Minibinder variants against a thioesterase domain-containing protein

A helical tyrosine, flanked in sequence by a phenylalanine and a proline, marks the site examined here on a thioesterase domain-containing protein from Alphaproteobacteria. Every structure and binding outcome below was computed rather than measured.

The target sequence, possibly one domain of the full protein: MKLGEFTLPISISFGHCDPAAIVFYPNYFRWFDRCFHTFLAERAGGHKAICAQLGAKGIGLIDVKANFPSPAVEGDEMSLVLSIEKWSDKTLTLGYEGKVGDRVVVSGSEIRGLFIQKDGRMRAGEMAPLRALLDPLP

The starting minibinder, 66 residues long: SAEEALQRYLAAFQAEFFELAQEFPAQVAEPGDLAPEEVRLVASMEEKGGKVSGHMAMEPSDEFFN

This is the structural model for those sequences.
Amino acid sequence: MKLGEFTLPISISFGHCDPAAIVFYPNYFRWFDRCFHTFLAERAGGHKAICAQLGAKGIGLIDVKANFPSPAVEGDEMSLVLSIEKWSDKTLTLGYEGKVGDRVVVSGSEIRGLFIQKDGRMRAGEMAPLRALLDPLP
Amino acid sequence: SAEEALQRYLAAFQAEFFELAQEFPAQVAEPGDLAPEEVRLVASMEEKGGKVSGHMAMEPSDEFFN
């Protein structure tokens, strides 16, 4: 298992689909967010505990983009893979790929920041302490 | 018309996408912690050549990273 990789299985139900009987596209972004939060829970105690430890308000979404090469439908089982793609001084870039069998149904990326309230304003925190929690080296 | 129906359908996608984007600030801040001018909300969906893509951003102000 790669340290910077995590897989979340998603069972697609009737309620996830639009009148065209394919997944309503905004749901994929909800699933990215759930995948990230599940990853945090598995690796470092979860979003709330991490934020309390780092003095942050949240590990917040700055930007997300996705392409939908093939539709998914009710009854499909999607394997959603999160990969840590880049650590910068103040941002984390995540990649996402969702597959039903061999078929890619979504491909995307997120940029997240560590939101710290300082002097009544939100400011970007340093990623190094978060990196130490999610990708620790000996 | 068919063209009008497509435009209403795309508008519904974009509206739901924008509603989702408005939910993300609440995951990082209490009401009042993040002034409206401190972030830029972007939400759009595009269909081109039979391919669909989406973009959502809660981009903070330039001073966020300073």
């Amino acid at each position: 298992m790669k340290l910077g990789e995590f897989t979340l299985p998603i069972s697609i139900s009737f309620g996830h689909c639009d009148p065209a009987a394919i997944v309503f596209y905004p749901n994929y972004f909800r699933w990215f967010d759930r995948c990230f939060h599940t990853f945090l829970a598995e690796r470092a105690g979860g979003h709330k505990a991490i934020c309390a430890q780092l003095g942050a308000k949240g590990i917040g979404l700055i930007d997300v983009k996705a392409n939908f090469p093939s539709p998914a439908v009710e009854g499909d089982e999607m394997s959603l893979v999160l990969s840590i793609e880049k650590w910068s001084d103040k941002t984390l870039t995540l990649g996402y790929e969702g597959k039903v069998g061999d078929r890619v149904v979504v491909s995307g990326s997120e940029i997240r920041g560590l939101f710290i309230q300082k002097d009544g304003r939100m400011r970007a925190g340093e990623m190094a302490p978060l990196r130490a929690l999610l990708d620790p080296l000996p | 018309s068919a063209e009008e129906a497509l435009q209403r359908y795309l508008a519904a996608f974009q509206a739901e996408f924008f509603e989702l984007a408005q939910e993300f600030p609440a995951q990082v801040a209490e009401p009042g912690d993040l002034a409206p001018e401190e972030v830029r909300l972007v939400a759009s969906m595009e269909e081109k050549g039979g391919k669909v893509s989406g973009h959502m951003a809660m981009e903070p102000s330039d001073e966020f990273f300073n």

Each round mutated the best design so far, called the baseline, and was compared with it.

1. A to W at position 57, on the binder's second strand, ranked worse than the starting design. Neither version could be placed on the target with confidence, so the cost of the much bulkier side chain could not be traced to a contact.

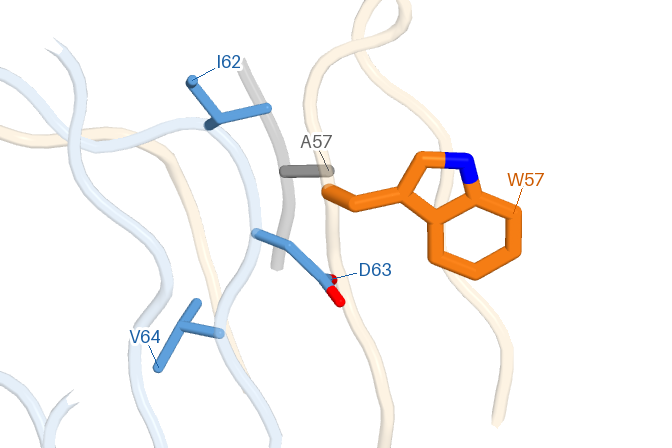
A to W at position 57 near target I62, D63 and V64, with the old side chain gray, the new one orange and target residues blue. Throughout, dashed lines are the polar contacts of just the one model drawn; only those that persist from model to model count as bonds in the text.

2. H to F at position 55 and M to K at position 56 together weakened predicted binding. They put an aromatic hydrophobe and a positive charge on the second strand, but the complex remained too uncertain to show which mattered.

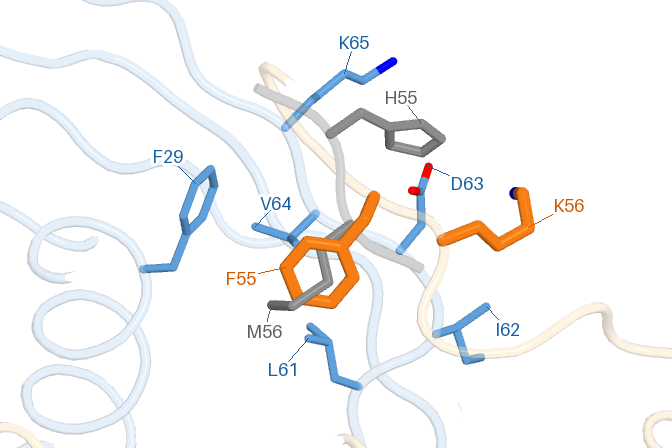
H to F at position 55 and M to K at position 56, with target F29 and L61 through K65.

3. With E to S at position 63, the ranking stayed about the same. Removing this acidic loop side chain left the binder's placement unresolved, and the mutation was not kept.

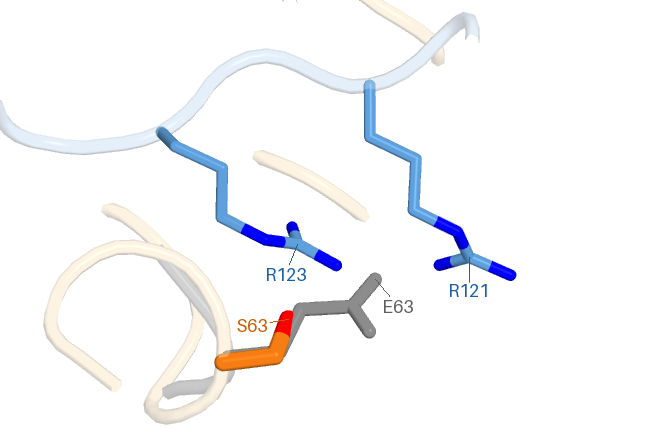
E to S at position 63, beside target R121 and R123.

4. E to Q at position 38 also made little difference to the ranking. The neutral loop glutamine lay against target R121 and hydrogen-bonded to the backbone of target M122. These contacts brought no clear advantage, and the starting design remained the baseline.

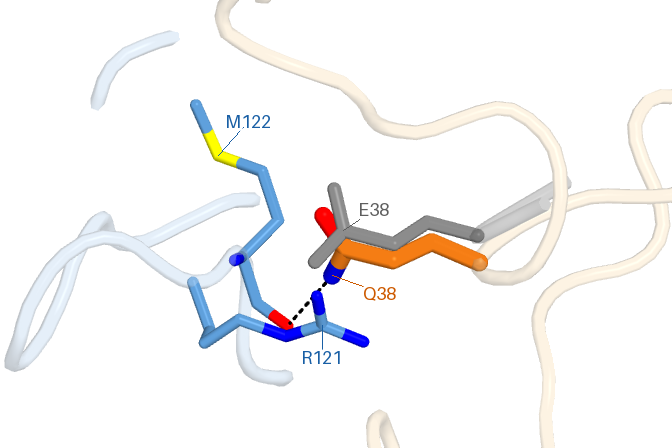
E to Q at position 38, beside target R121 and M122.

5. Combining F to M at position 17 with F to V at position 65 ranked worse. The binder gave up aromatic rings in its first helix and its C-terminal loop, with no reliable model of the complex to tell their effects apart.

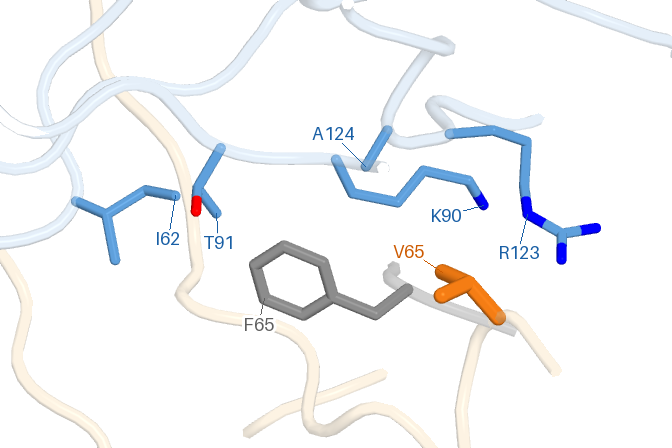
F to V at position 65, among target I62, K90, T91, R123 and A124.

6. Y to R at position 9 and F to A at position 13 gave stronger predicted binding, and both entered the baseline. The first helix now had a defined position: binder R9 formed a salt bridge with target D18 and rested on A20, while binder A13 met target P26. Charge pairing and reduced bulk may both have helped seat the helix, but neither mutation was tested alone.

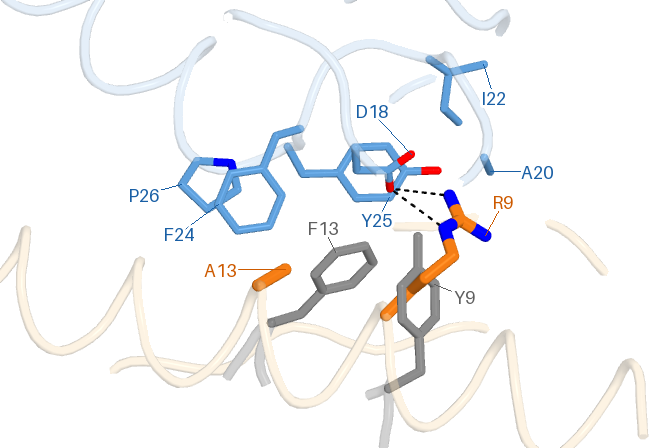
Y to R at position 9 and F to A at position 13, with target D18, A20, F24, Y25 and P26.

7. F to L at position 17 ranked far better and was carried forward. The phenylalanine had contacted target F29, whereas leucine reached P26 as well. Elsewhere, binder D33 gained a hydrogen bond to target Q117, and binder M56 and A57 settled against target F29 and D63, respectively. The smaller, still hydrophobic side chain probably let the helix and strand fit the target together.

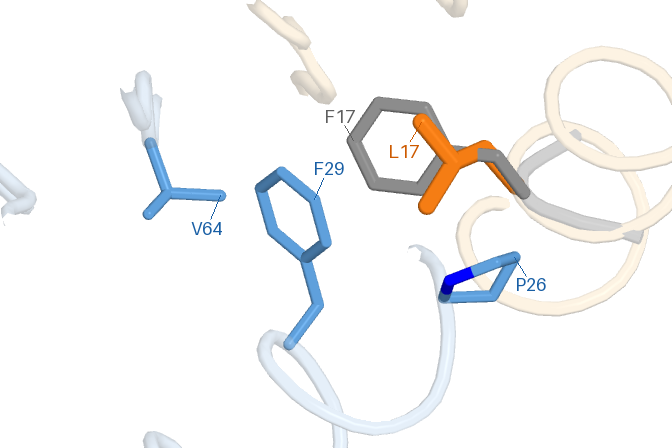
F to L at position 17, near target P26, F29 and V64.

8. Predicted binding was far weaker with F to D at position 65. The ring had nestled against target I62, T91 and A124, with a backbone hydrogen bond to K90. Aspartate lost those contacts and sat near the similarly charged target D89. Binder F64 shifted onto target I62 and T91, apparently too little to offset the lost packing and possible repulsion.

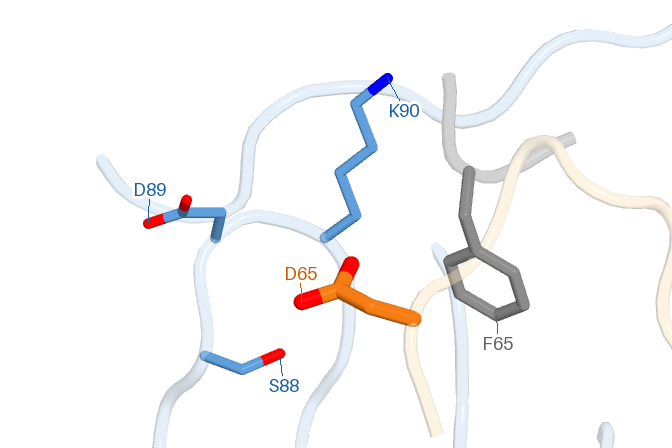
F to D at position 65 near target S88, D89 and K90, with the old binder overlaid on the new pose.

9. L to S at position 20 ranked worse. Leucine on the first helix had lain against target R30, which serine only grazed, and binder F24 and Q27 lost contact with target D33. An arginine offers a hydrocarbon stalk as well as a charge, and a short polar side chain probably covered it poorly.

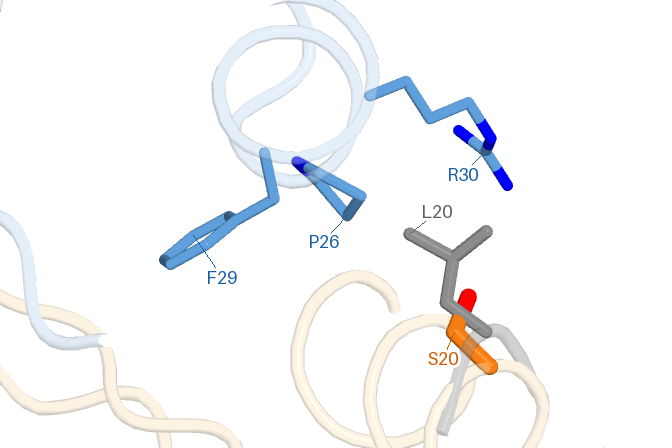
L to S at position 20, near target P26, F29 and R30.

10. P to Y at position 60 left predicted binding essentially unchanged and was not retained. Proline had touched target I62, while tyrosine leaned on target F115. Binder M58 gained contact with target L61, but binder D33 lost its salt bridge to target K57, suggesting a roughly even exchange.

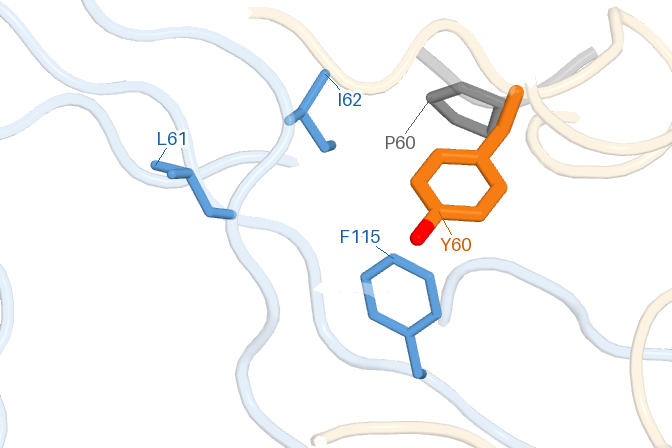
P to Y at position 60, with target L61, I62 and F115.

11. The pair S to A at position 53 and E to D at position 63 ranked far worse. Binder residue 53 still only brushed target A66, N67 and F68, and the shorter acid kept the salt bridge to target R121 while adding a backbone hydrogen bond to R123. Farther away, the binder's helix gained contacts with target I22 and F24, but its L10 left target Y25, and binder D33 lost its bond to target Q117. The local contacts did not explain so large a drop.

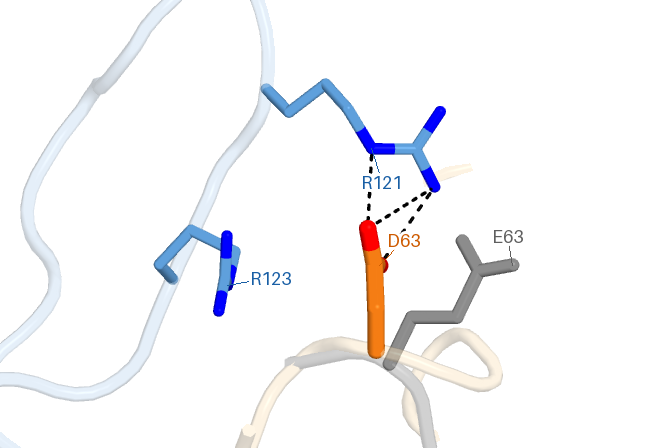
E to D at position 63, beside target R121 and R123.

12. F to E at position 65 made predicted binding far weaker. Glutamate found no lasting partner in place of the ring's contacts with target I62, T91 and A124, and binder F64 moved from target M122 and R123 to I62 and G113. Since both acids fared badly here, loss of the hydrophobic ring was a likelier shared cause than repulsion from target D89.

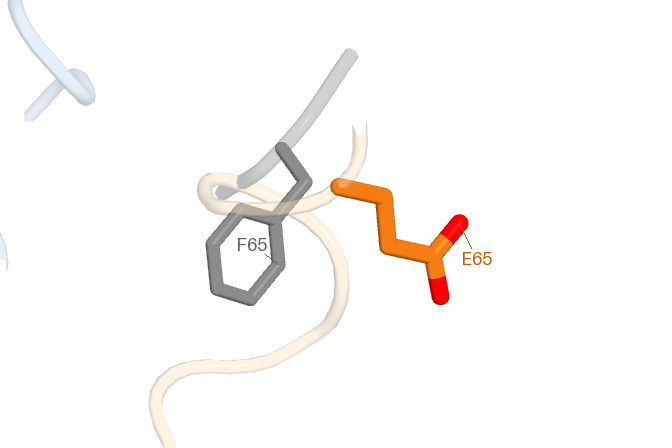
F to E at position 65, with the old binder overlaid on the new pose and no target residue near enough to draw.

13. R to L at position 9, together with E to M at position 38, ranked worse. Leucine touched target D18 and P19 but could not replace arginine's salt bridge to D18. Methionine reached target F115, where glutamate had only skimmed R121 and M122, while binder D33 and L34 lost their respective contacts with target Q117 and M122. Either the missing charge pair or the rearranged loop could have been responsible.

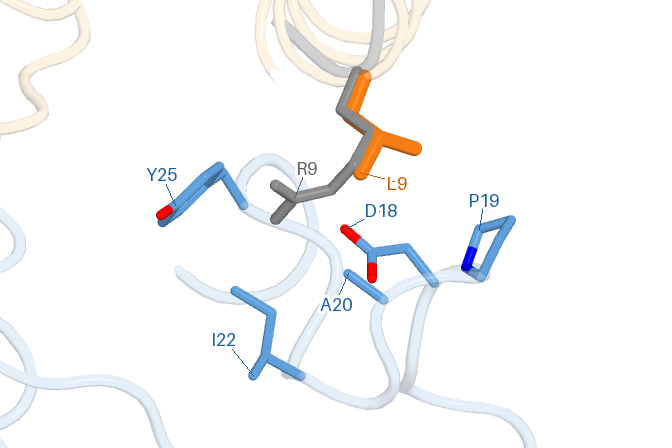
R to L at position 9, among target D18, P19, A20, I22 and Y25.

14. F to Q at position 24 ranked better and joined the baseline. Phenylalanine had pressed against target D33 and L61, whereas glutamine made only glancing contact with L61. The hydrogen bond from binder Q27 to target D33 and the salt bridge from binder D33 to target K57 also disappeared. A polar side chain may have suited the nearby target acid better, but the contacts alone did not account for the gain.

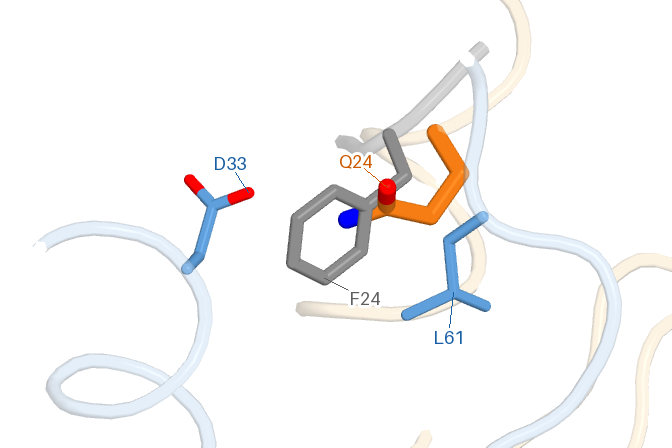
F to Q at position 24, beside target D33 and L61.

15. After P to L at position 60, the design ranked level with the baseline, which kept its proline. Like tyrosine earlier, leucine traded target I62 for F115. Binder A29 and D33 gained contacts with target M122, while binder F65 lost target T91. The position appeared to tolerate larger side chains without profiting from them.

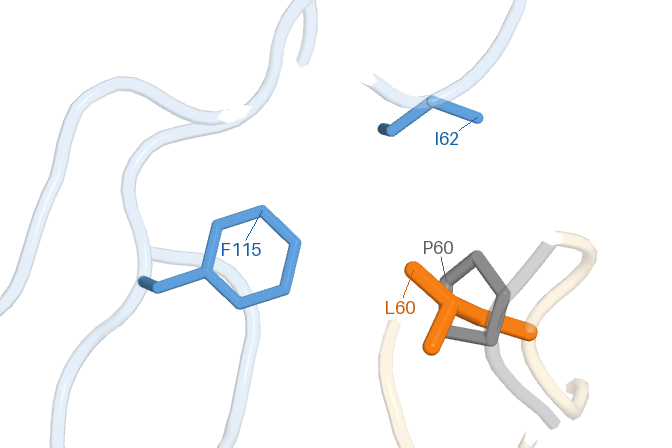
P to L at position 60, with target I62 and F115.

16. K to L at position 51 ranked far worse. This second-strand lysine had no persistent target contact, yet the variant could no longer be docked confidently. The interface contacts offered no explanation, although an effect on the binder's own fold was possible.

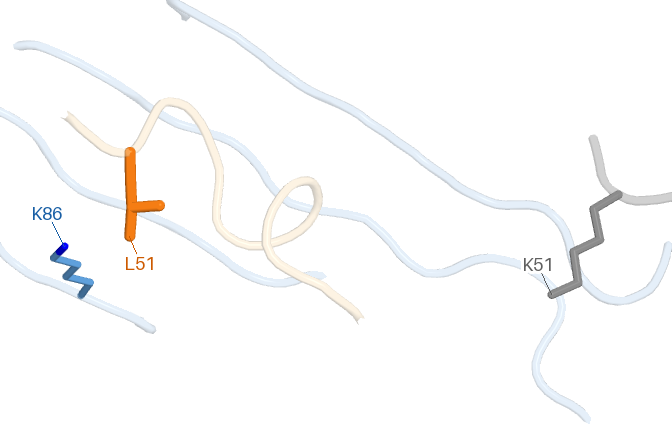
K to L at position 51 near target K86, with the variant overlaid on the earlier pose.

17. With G to I at position 54, predicted binding was far weaker. Glycine had paired backbone to backbone with target A66, and the isoleucine variant had no dependable placement. A bulky, branched side chain probably could not fit where the binder and target strands met.

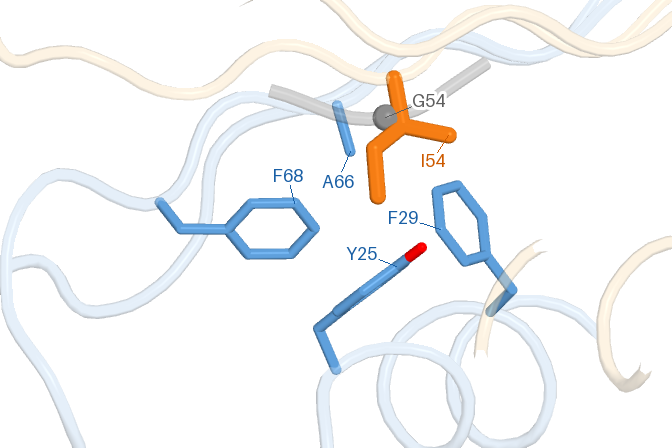
G to I at position 54, among target Y25, F29, A66 and F68.

18. P to L at position 25 plus M to I at position 58 ranked about the same, and neither was kept. Binder residue 25 had no consistent target contact in either form. Residue 58 exchanged target F115 for L61 while preserving its backbone pairing with I62, which suggested that the pairing mattered more than the choice between these hydrophobes.

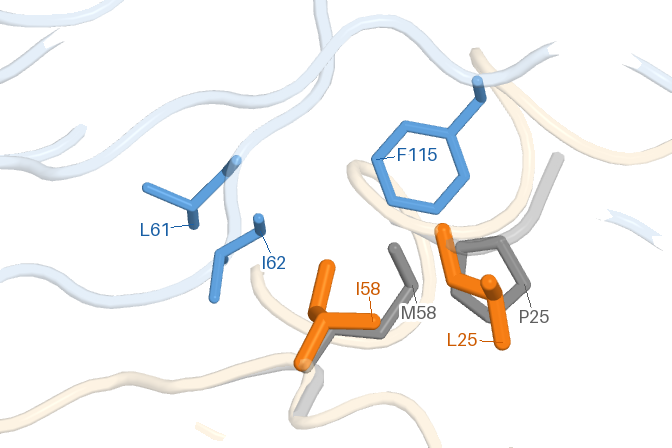
M to I at position 58 and P to L at position 25, with target L61, I62 and F115.

19. N to L at position 66 ranked far worse. The terminal asparagine had made only light contact with target K90 and R123, but with leucine the binder's placement became uncertain. A polar end may suit those charged neighbours, though such faint contacts did not explain the size of the loss.

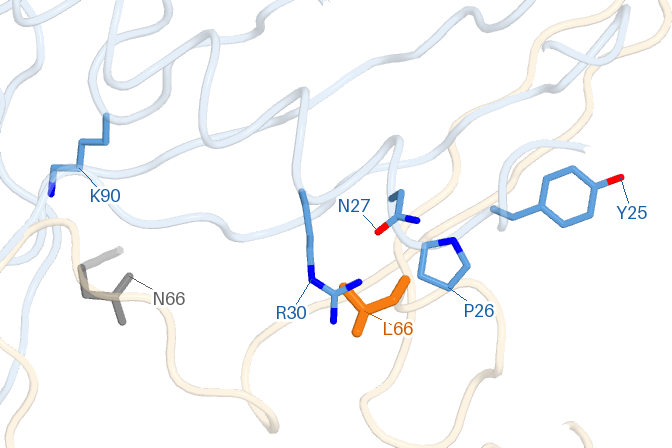
N to L at position 66, with the variant overlaid on the earlier pose and target Y25, P26, N27, R30 and K90 drawn.

The best design was the baseline set in round 14, which ranked far better than the start. It carried Y to R at position 9, F to A at position 13, F to L at position 17 and F to Q at position 24.

Its sequence: SAEEALQRRLAAAQAELFELAQEQPAQVAEPGDLAPEEVRLVASMEEKGGKVSGHMAMEPSDEFFN

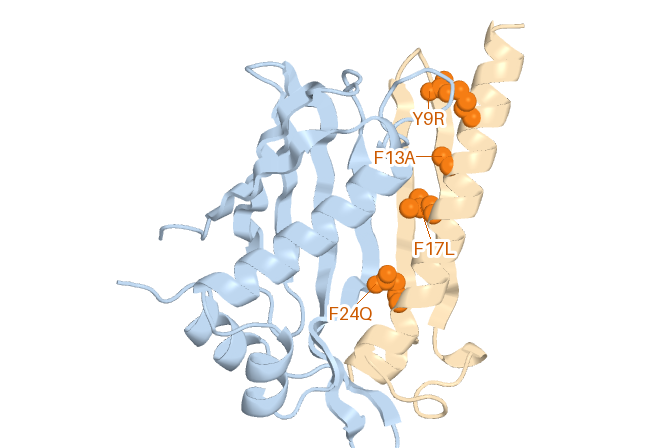
The whole final complex, with the target pale blue, the binder pale orange and side chains that differ from the start as orange spheres.

In this confidently modelled interface, the binder's first helix covered the region around target Y25, the helical tyrosine. Here the predictions favored compact hydrophobes: leucine at 17 against target F29 and leucine at 20 along target R30. Arginine at 9, paired with target D18, and alanine at 13, against target F24, Y25 and P26, were favored as a combination. Glutamine was preferred to phenylalanine at 24. Binder L10 on target Y25 and the salt bridge from binder E16 to target R30 were never varied.

Along the second strand, binder V52, G54, M56 and M58 paired with the backbones of target F68, A66, V64 and I62, respectively. The predictions favored keeping glycine at 54, while 58 and 60 accepted other hydrophobic side chains. At the C-terminal end, binder F64 lay against target F115 and M122 through A124, and binder F65 covered target I62, T91 and A124.

Overall, the predictions favored a closely fitting helix, an unobstructed pairing strand and a phenylalanine at binder position 65. They weighed against an acid there, branched bulk at 54, a small polar residue at 20, and leucine in place of binder K51 or N66, even though those polar residues had little or no contact with the target.